# Reshaping a minibinder against a PIN-family toxin

The target is a putative toxin-antitoxin system toxin component of the PIN family, from Pseudomonadota.

Target sequence: MHSDYLVIDTNILISGLLFPKSNPNLAVKKALLGYTICVSQATFDEFLEVSARPKFAKYFSIQEREEFIANLLDAVKFVEIKETITDCQDPKDNKFLEVAISAKAKYLVTGDKKDLLSMNPYRNVEIISVSEFLAETR

Starting binder sequence: MSSEKVEKLISQLNALRNYFENDIDVDFDDFEVILLEIIRADLSDEEFDELIKLFIEYQKEFKEYKEKRKKKRKQ

Co-folded model of the target and the binder:
């Protein structure tokens, strides 16, 4: 059975860790159940680095982080980047477009209204918010 | 540095709170934008805690506001 491919902005993953009852966490769970979450080494490394920052230690335990990572690793598809993209105003966000294009993802889920969301549609990729993704019916 | 970024983020949260208290259109995505900025910012632990507490408080108030509006619309 083929699942559609999906890219999730790192900060949505972090938001899900911070707030397990939140819409970002519901979006991650929906993605894990109905889609193939695509990452590159760069986007996965960003998640690992950000989630390890000391400022988060009060909000989720080491065990909660490790379990989240293990669940992601069991589910994600690592995609080799086939194209360099420089269209984002914040260059750090280009890597999400690169994954989405290289994987031929259906969706890029992000909360970045000022940059990424304003670029929708990006070629054949739909760039959508957490709320839009949660409202989506197949 | 961090002081200016904190003040900007507090101002954004206060603006959202003021908007929904005055029935100006706000949704949960507007709060998610600010949360992403808090996560990305290079903040001290104390600055992060202050902003997260304020975020949680204002998002909770927004959720309660939305529930009150639902009940009024059923009258």
């Amino acid at each position: 059975m083929h699942s559609d491919y999906l890219v999730i902005d790192t900060n949505i993953l972090i938001s899900g860790l911070l707030f397990p009852k939140s819409n970002p966490n519901l979006a991650v769970k929906k993605a894990l159940l109905g889609y193939t979450i695509c990452v590159s080494q760069a986007t996965f490394d960003e998640f690992l680095e950000v989630s390890a920052r000391p400022k988060f230690a009060k909000y989720f335990s080491i065990q909660e982080r490790e379990e989240f990572i293990a669940n992601l690793l069991d589910a994600v598809k690592f995609v080799e980047i086939k194209e360099t993209i420089t269209d984002c105003q914040d260059p750090k966000d280009n890597k999400f477009l690169e994954v989405a294009i290289s994987a031929k993802a259906k969706y890029l889920v992000t909360g970045d209204k000022k940059d990424l969301l304003s670029m929708n549609p990006y070629r054949n990729v739909e760039i959508i918010s957490v709320s839009e993704f949660l409202a989506e019916t197949r | 540095m961090s002081s200016e970024k904190v003040e900007k983020l507090i101002s954004q949260l206060n603006a959202l709170r003021n908007y929904f208290e005055n029935d100006i259109d706000v949704d949960f995505d507007d709060f998610e934008v600010i949360l992403l900025e808090i996560i990305r910012a290079d903040l001290s632990d104390e600055e992060f805690d202050e902003l997260i507490k304020l975020f949680i408080e204002y998002q909770k108030e927004f959720k309660e506001y939305k529930e009150k509006r639902k009940k009024k619309r059923k009258q």

All structures and binding effects here are model predictions, and experiments might show something different.

## Along the binder's second helix

Where does the E32->I mutant stand relative to its parent, the best design so far? It is predicted to be about level, so the parent stays. Binder E32 rests against target P24, but the mutant cannot be placed reliably, leaving isoleucine's contacts unknown.

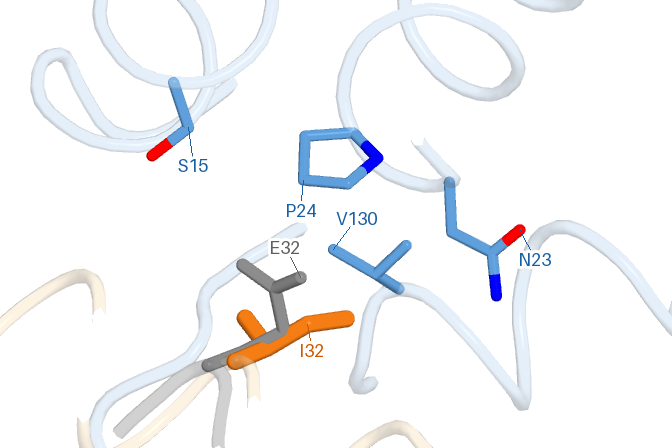
E32->I near target S15, N23, P24 and V130, with the old side chain gray, the new one orange and target residues blue. Here and below, any dashes link polar atoms that lie close in one sampled model; the text follows the consensus of the predictions, so the two can differ.

Does R40->S compromise binding? No, it roughly matches the parent in the prediction and is not adopted. Arginine forms salt bridges with target D90 and D93, while serine makes no lasting contact. Those charge pairs apparently contribute little overall.

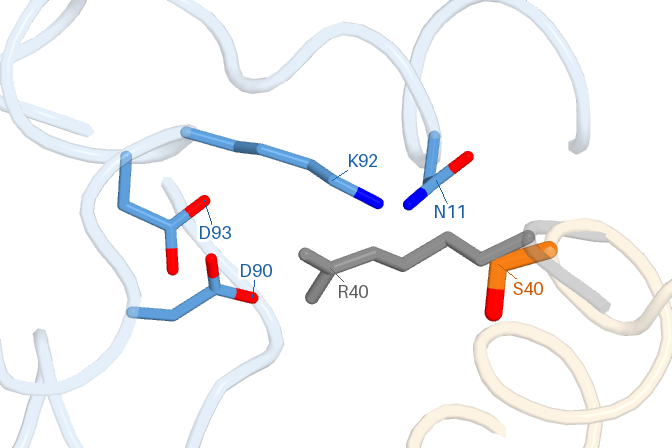
R40->S near target N11, D90, K92 and D93.

Would you expect V33->S to help the binder engage the target? Yes, it should help greatly, and this mutant becomes the parent. Serine lies against target K113 just as valine does, and binder D29 gains packing against target S131. A small hydroxyl may suit this polar loop better than a greasy branch, though the contacts alone hardly explain so large a gain.

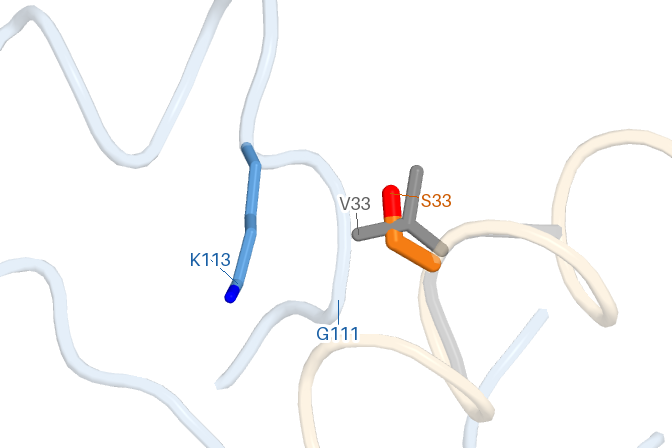
V33->S beside target G111 and K113.

## Around target N11, L18 and F19

Could I39->V + I56->Y give the binder a tighter hold? No, the predicted hold is far looser, and both substitutions are dropped. Valine keeps the backbone hydrogen bond to target K55 but trades target I14, S15 and L18 for F56. Tyrosine, like the isoleucine it replaces, touches target F19. The shorter side chain at 39 may underfill its site, but neither substitution is isolated.

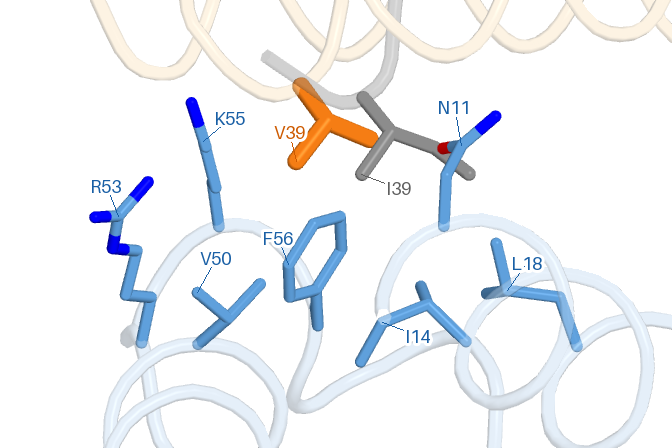
I39->V among target N11, I14, L18, K55 and F56.

What does L35->F + I52->F do to the interaction? It loosens it in the model, so the parent stays. Binder position 35 shifts from target F19 to I14, S15 and L18, while position 52 adds target L18 to F19 and Y59. Meanwhile, binder I39 loses target S15 and L18, suggesting that the rings crowd a surface already well occupied.

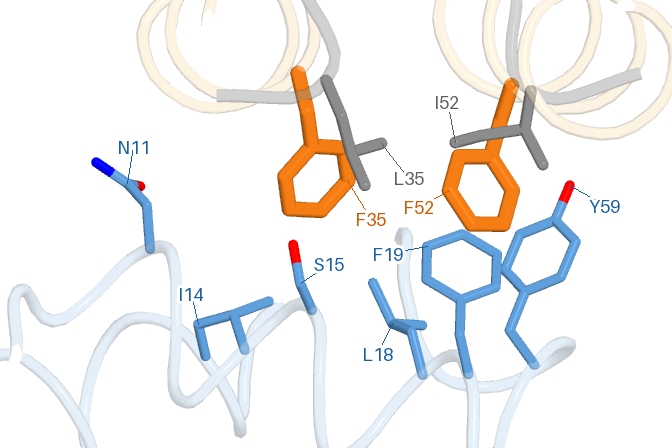
L35->F + I52->F around target I14, S15, L18, F19 and Y59.

How does L36->S + R40->S compare with the parent? It comes out ahead in predicted binding, and both substitutions carry forward. Leucine's packing on target N11 and G111 gives way to hydrogen bonds with N11. The second serine also bonds to N11, giving up arginine's salt bridges to target D90 and D93, and binder I39 now reaches N11 too. Small polar groups plausibly complement this asparagine's amide. R40->S alone is neutral in the starting design, but that does not settle the credit here.

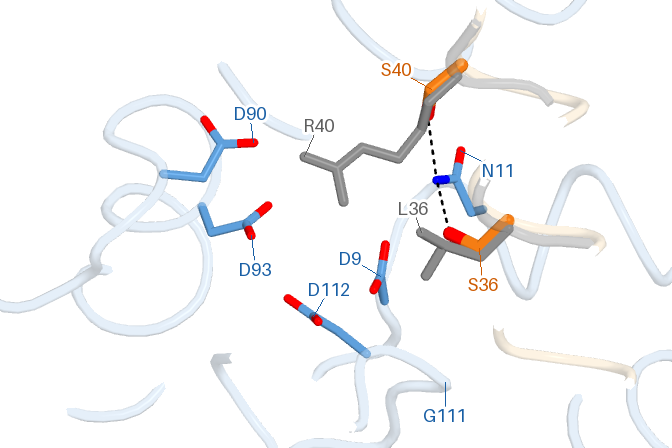
L36->S + R40->S near target N11, D90, D93 and G111.

Does E32->W + I39->H compromise binding? Yes, severely according to the prediction, and the mutant is discarded. Tryptophan leaves glutamate's contacts with target I12 and S15 for S22, N23 and P24. Histidine retains much of isoleucine's packing and adds hydrogen bonds to target S15 and the N11 backbone, but binder S40 loses its bond to N11, and binder I52 leaves target F19. Either ring could be disturbing the fit.

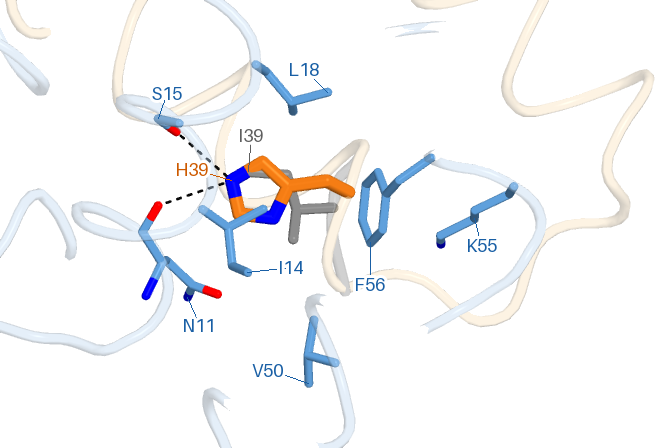
I39->H among target N11, I14, S15, L18 and F56.

Should L35->Y + D49->V help the binder engage? No, it is expected to hinder engagement greatly, and the parent stays. In the parent, L35 touches target S15 and F19, while D49 forms a salt bridge with target K58 and a hydrogen bond with Y59. Valine can make neither bond, and tyrosine may be too bulky. With no dependable model of this complex, both explanations are tentative.

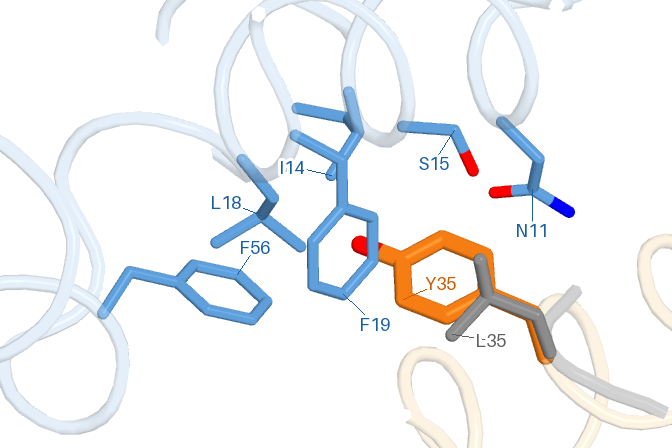
L35->Y near target S15, L18, F19 and F56.

## From target S131 across to K55

Could D29->L + E32->F tighten the hold? No, the computed hold is far looser, and neither substitution is kept. Aspartate hydrogen-bonds to target S129 and S131, including the S131 backbone, whereas leucine finds no steady partner. Phenylalanine moves from glutamate's partners, target I12 and S15, to S22, N23 and P24, as tryptophan does. Losing the polar anchor is a plausible cause, although the ring may share the blame.

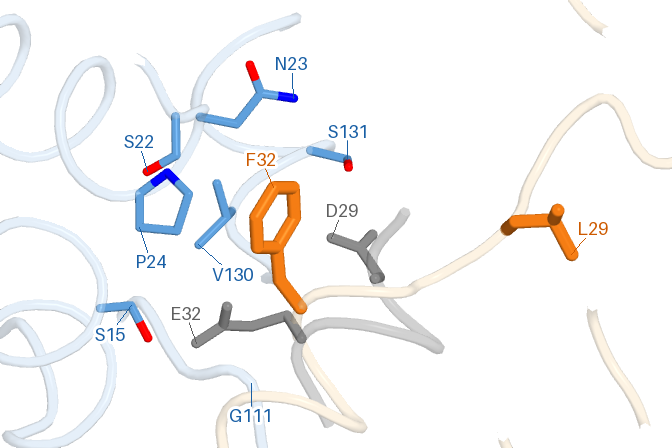
D29->L + E32->F near target S15, S22, N23, P24 and S131.

What does L35->F + I39->V do to the interaction? It is predicted to loosen it, so the parent remains. Phenylalanine keeps leucine's contacts with target S15 and F19 and adds I14 and L18. Valine gives up target I14, S15 and L18 and picks up F56. Enlarging one side chain apparently does not compensate for shrinking its neighbor, even with the same target residues covered.

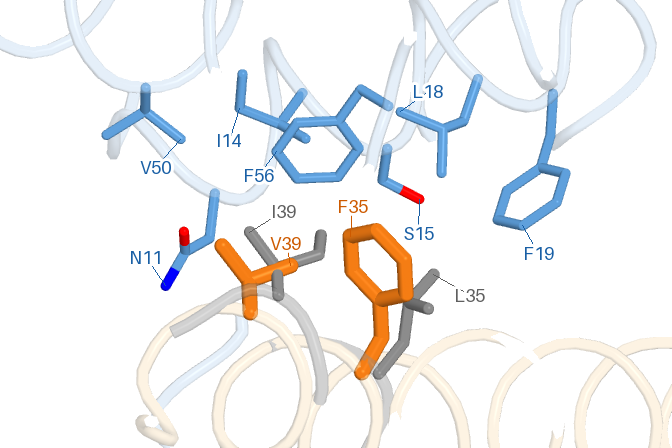
L35->F + I39->V around target I14, S15, L18, F19 and F56.

Where does F28->P + I39->Q stand against the parent? It falls behind in predicted binding and is set aside. Position 28 only grazes the target, at N23 before and S131 after. Glutamine preserves most of isoleucine's contacts and hydrogen-bonds to target S15. Burying an amide beside target I14 and L18 may be costly, and proline may disturb the binder's helix.

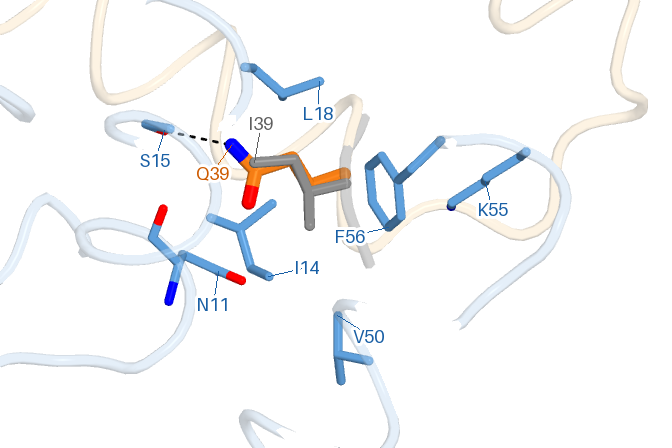
I39->Q among target N11, I14, S15, L18 and K55.

Does Q59->M compromise binding? No, the model rates it about equal, and the parent is retained. Neither side chain makes sustained contact with the target, so methionine's added hydrophobicity has no evident partner.

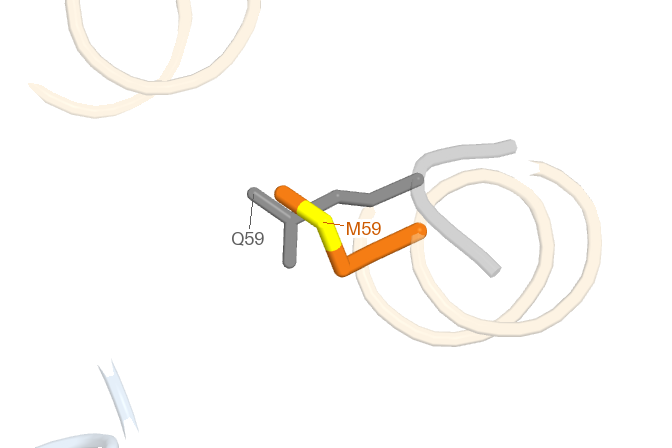
Q59->M, with no target residue close enough to draw.

Would you expect F28->D + E32->I to aid engagement? Yes, it should help, and this mutant becomes the parent. Aspartate, like phenylalanine, barely meets the target, brushing N23 and S131. Isoleucine exchanges glutamate's contacts with target I12 and S15 for nonpolar packing on P24 and V130, which plausibly suits its compact hydrocarbon shape. Binder E37 gains a salt bridge to target K114, while binder S36 loses a hydrogen bond to N11. E32->I alone is neutral in the starting design, so the gain may depend on F28->D or on the serines added since.

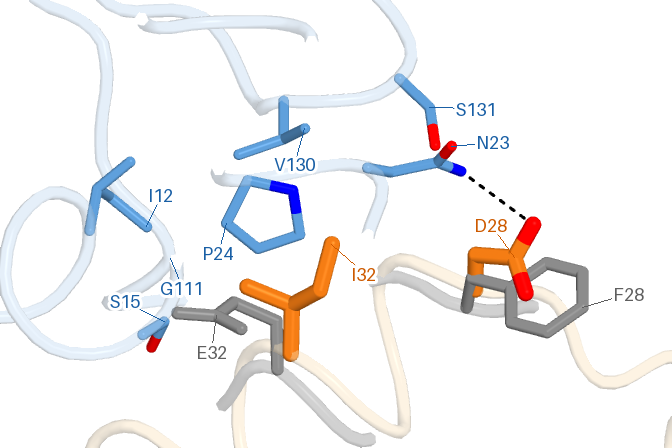
F28->D + E32->I near target N23, P24, V130 and S131.

## The target's lysines and the binder's third helix

Could E37->D give a tighter hold? No, the predicted hold stays similar, and glutamate is retained. Both acids form a salt bridge with target K114, whose flexible side chain can probably accommodate either length.

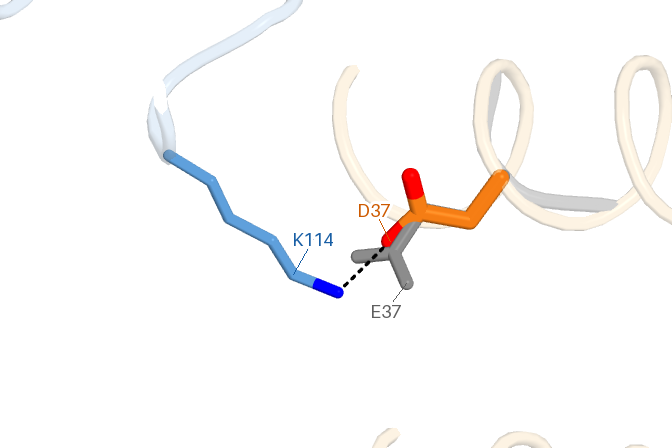
E37->D beside target K114.

What does I32->K + D49->Y do to the interaction? It loosens it sharply in the prediction, and both substitutions are rejected. Lysine puts a charge where isoleucine meets target P24 and V130, and tyrosine removes the acid that pairs with target K58. Either could be costly, but the mutant's placement is too uncertain to reveal its contacts.

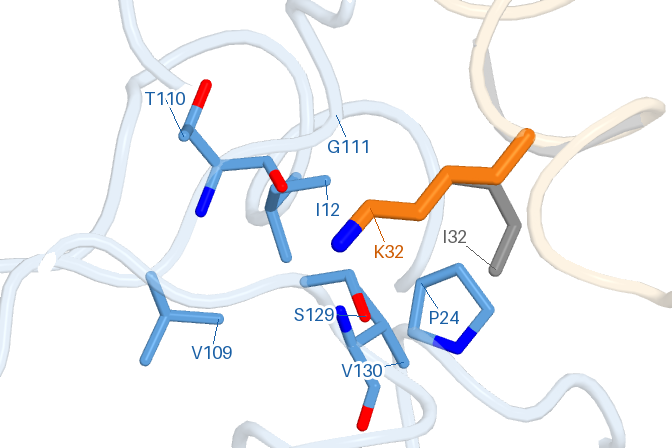
I32->K laid onto the parent's pose, near target I12, P24, S129 and V130.

How does the F55->Y mutant compare with the parent? It is about level in modelled binding and is not carried forward. Both rings lie against target F19, so the added hydroxyl seems tolerated without offering an advantage.

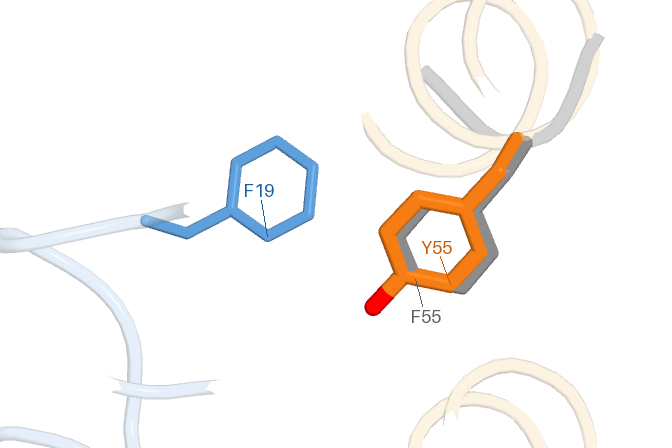
F55->Y beside target F19.

Does R73->E compromise binding? No, predicted binding is essentially unchanged, and the parent stays. Neither residue has a stable contact with the target, which probably explains why reversing the charge matters so little.

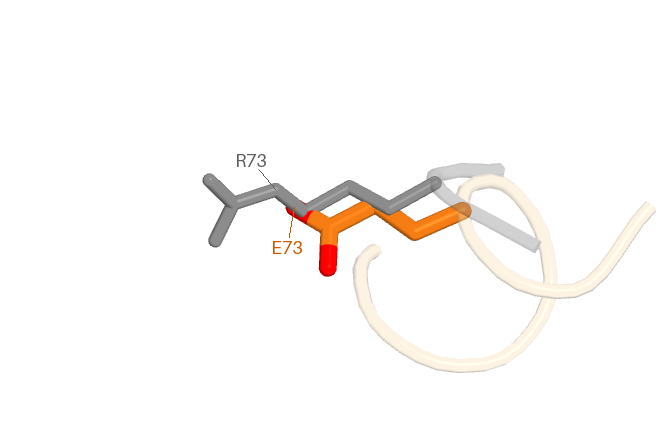
R73->E, with no target residue close enough to draw.

## What this target wants

The best design carries F28->D + E32->I + V33->S + L36->S + R40->S. It is predicted to bind far better than the starting design, with a confidently modelled interface.

Final binder sequence: MSSEKVEKLISQLNALRNYFENDIDVDDDDFISILSEIISADLSDEEFDELIKLFIEYQKEFKEYKEKRKKKRKQ

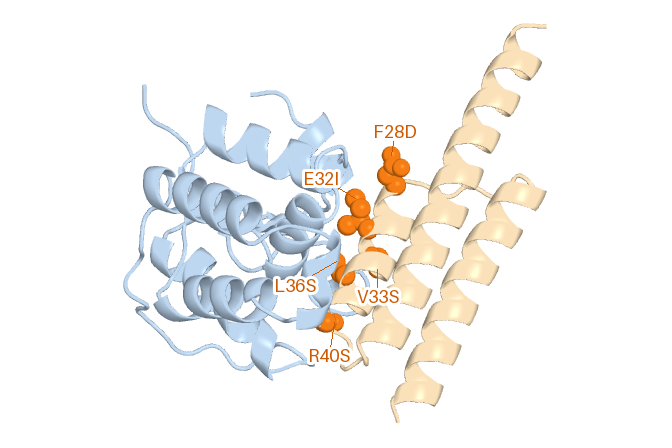
The whole final complex, with the target pale blue, the binder pale orange and side chains that differ from the start as orange spheres.

The predictions favor a hydrophobic center of well-matched sizes. Binder L35 and I39 cover target I14, S15, L18 and F19, while binder F48, I52, F55 and I56 extend the packing across target F19, F56 and Y59. Every mutant that enlarges L35 or replaces I39 fares worse, although each carries a second substitution.

Beside this center, the predictions favor small polar residues. Serine at binder position 33 has the clearest support, and in the final model it hydrogen-bonds to the backbone of target G111. Serines at 36 and 40 help as a pair, though only S36 still contacts target N11 in that model. At 32, isoleucine against target P24 and V130 is favored in company with D28, whereas aromatic rings and lysine appear only in much poorer mutants.

The favored designs also retain their acids: binder D29 for target S129 and S131, D30 for K113, E37 for K114, and D49 for K58 and Y59. The models suggest avoiding uncharged replacements at 29 and 49, again on evidence from paired substitutions. Salt bridges to target D90 and D93 appear dispensable, and the changes tried at binder positions 59 and 73 offer no predicted gain.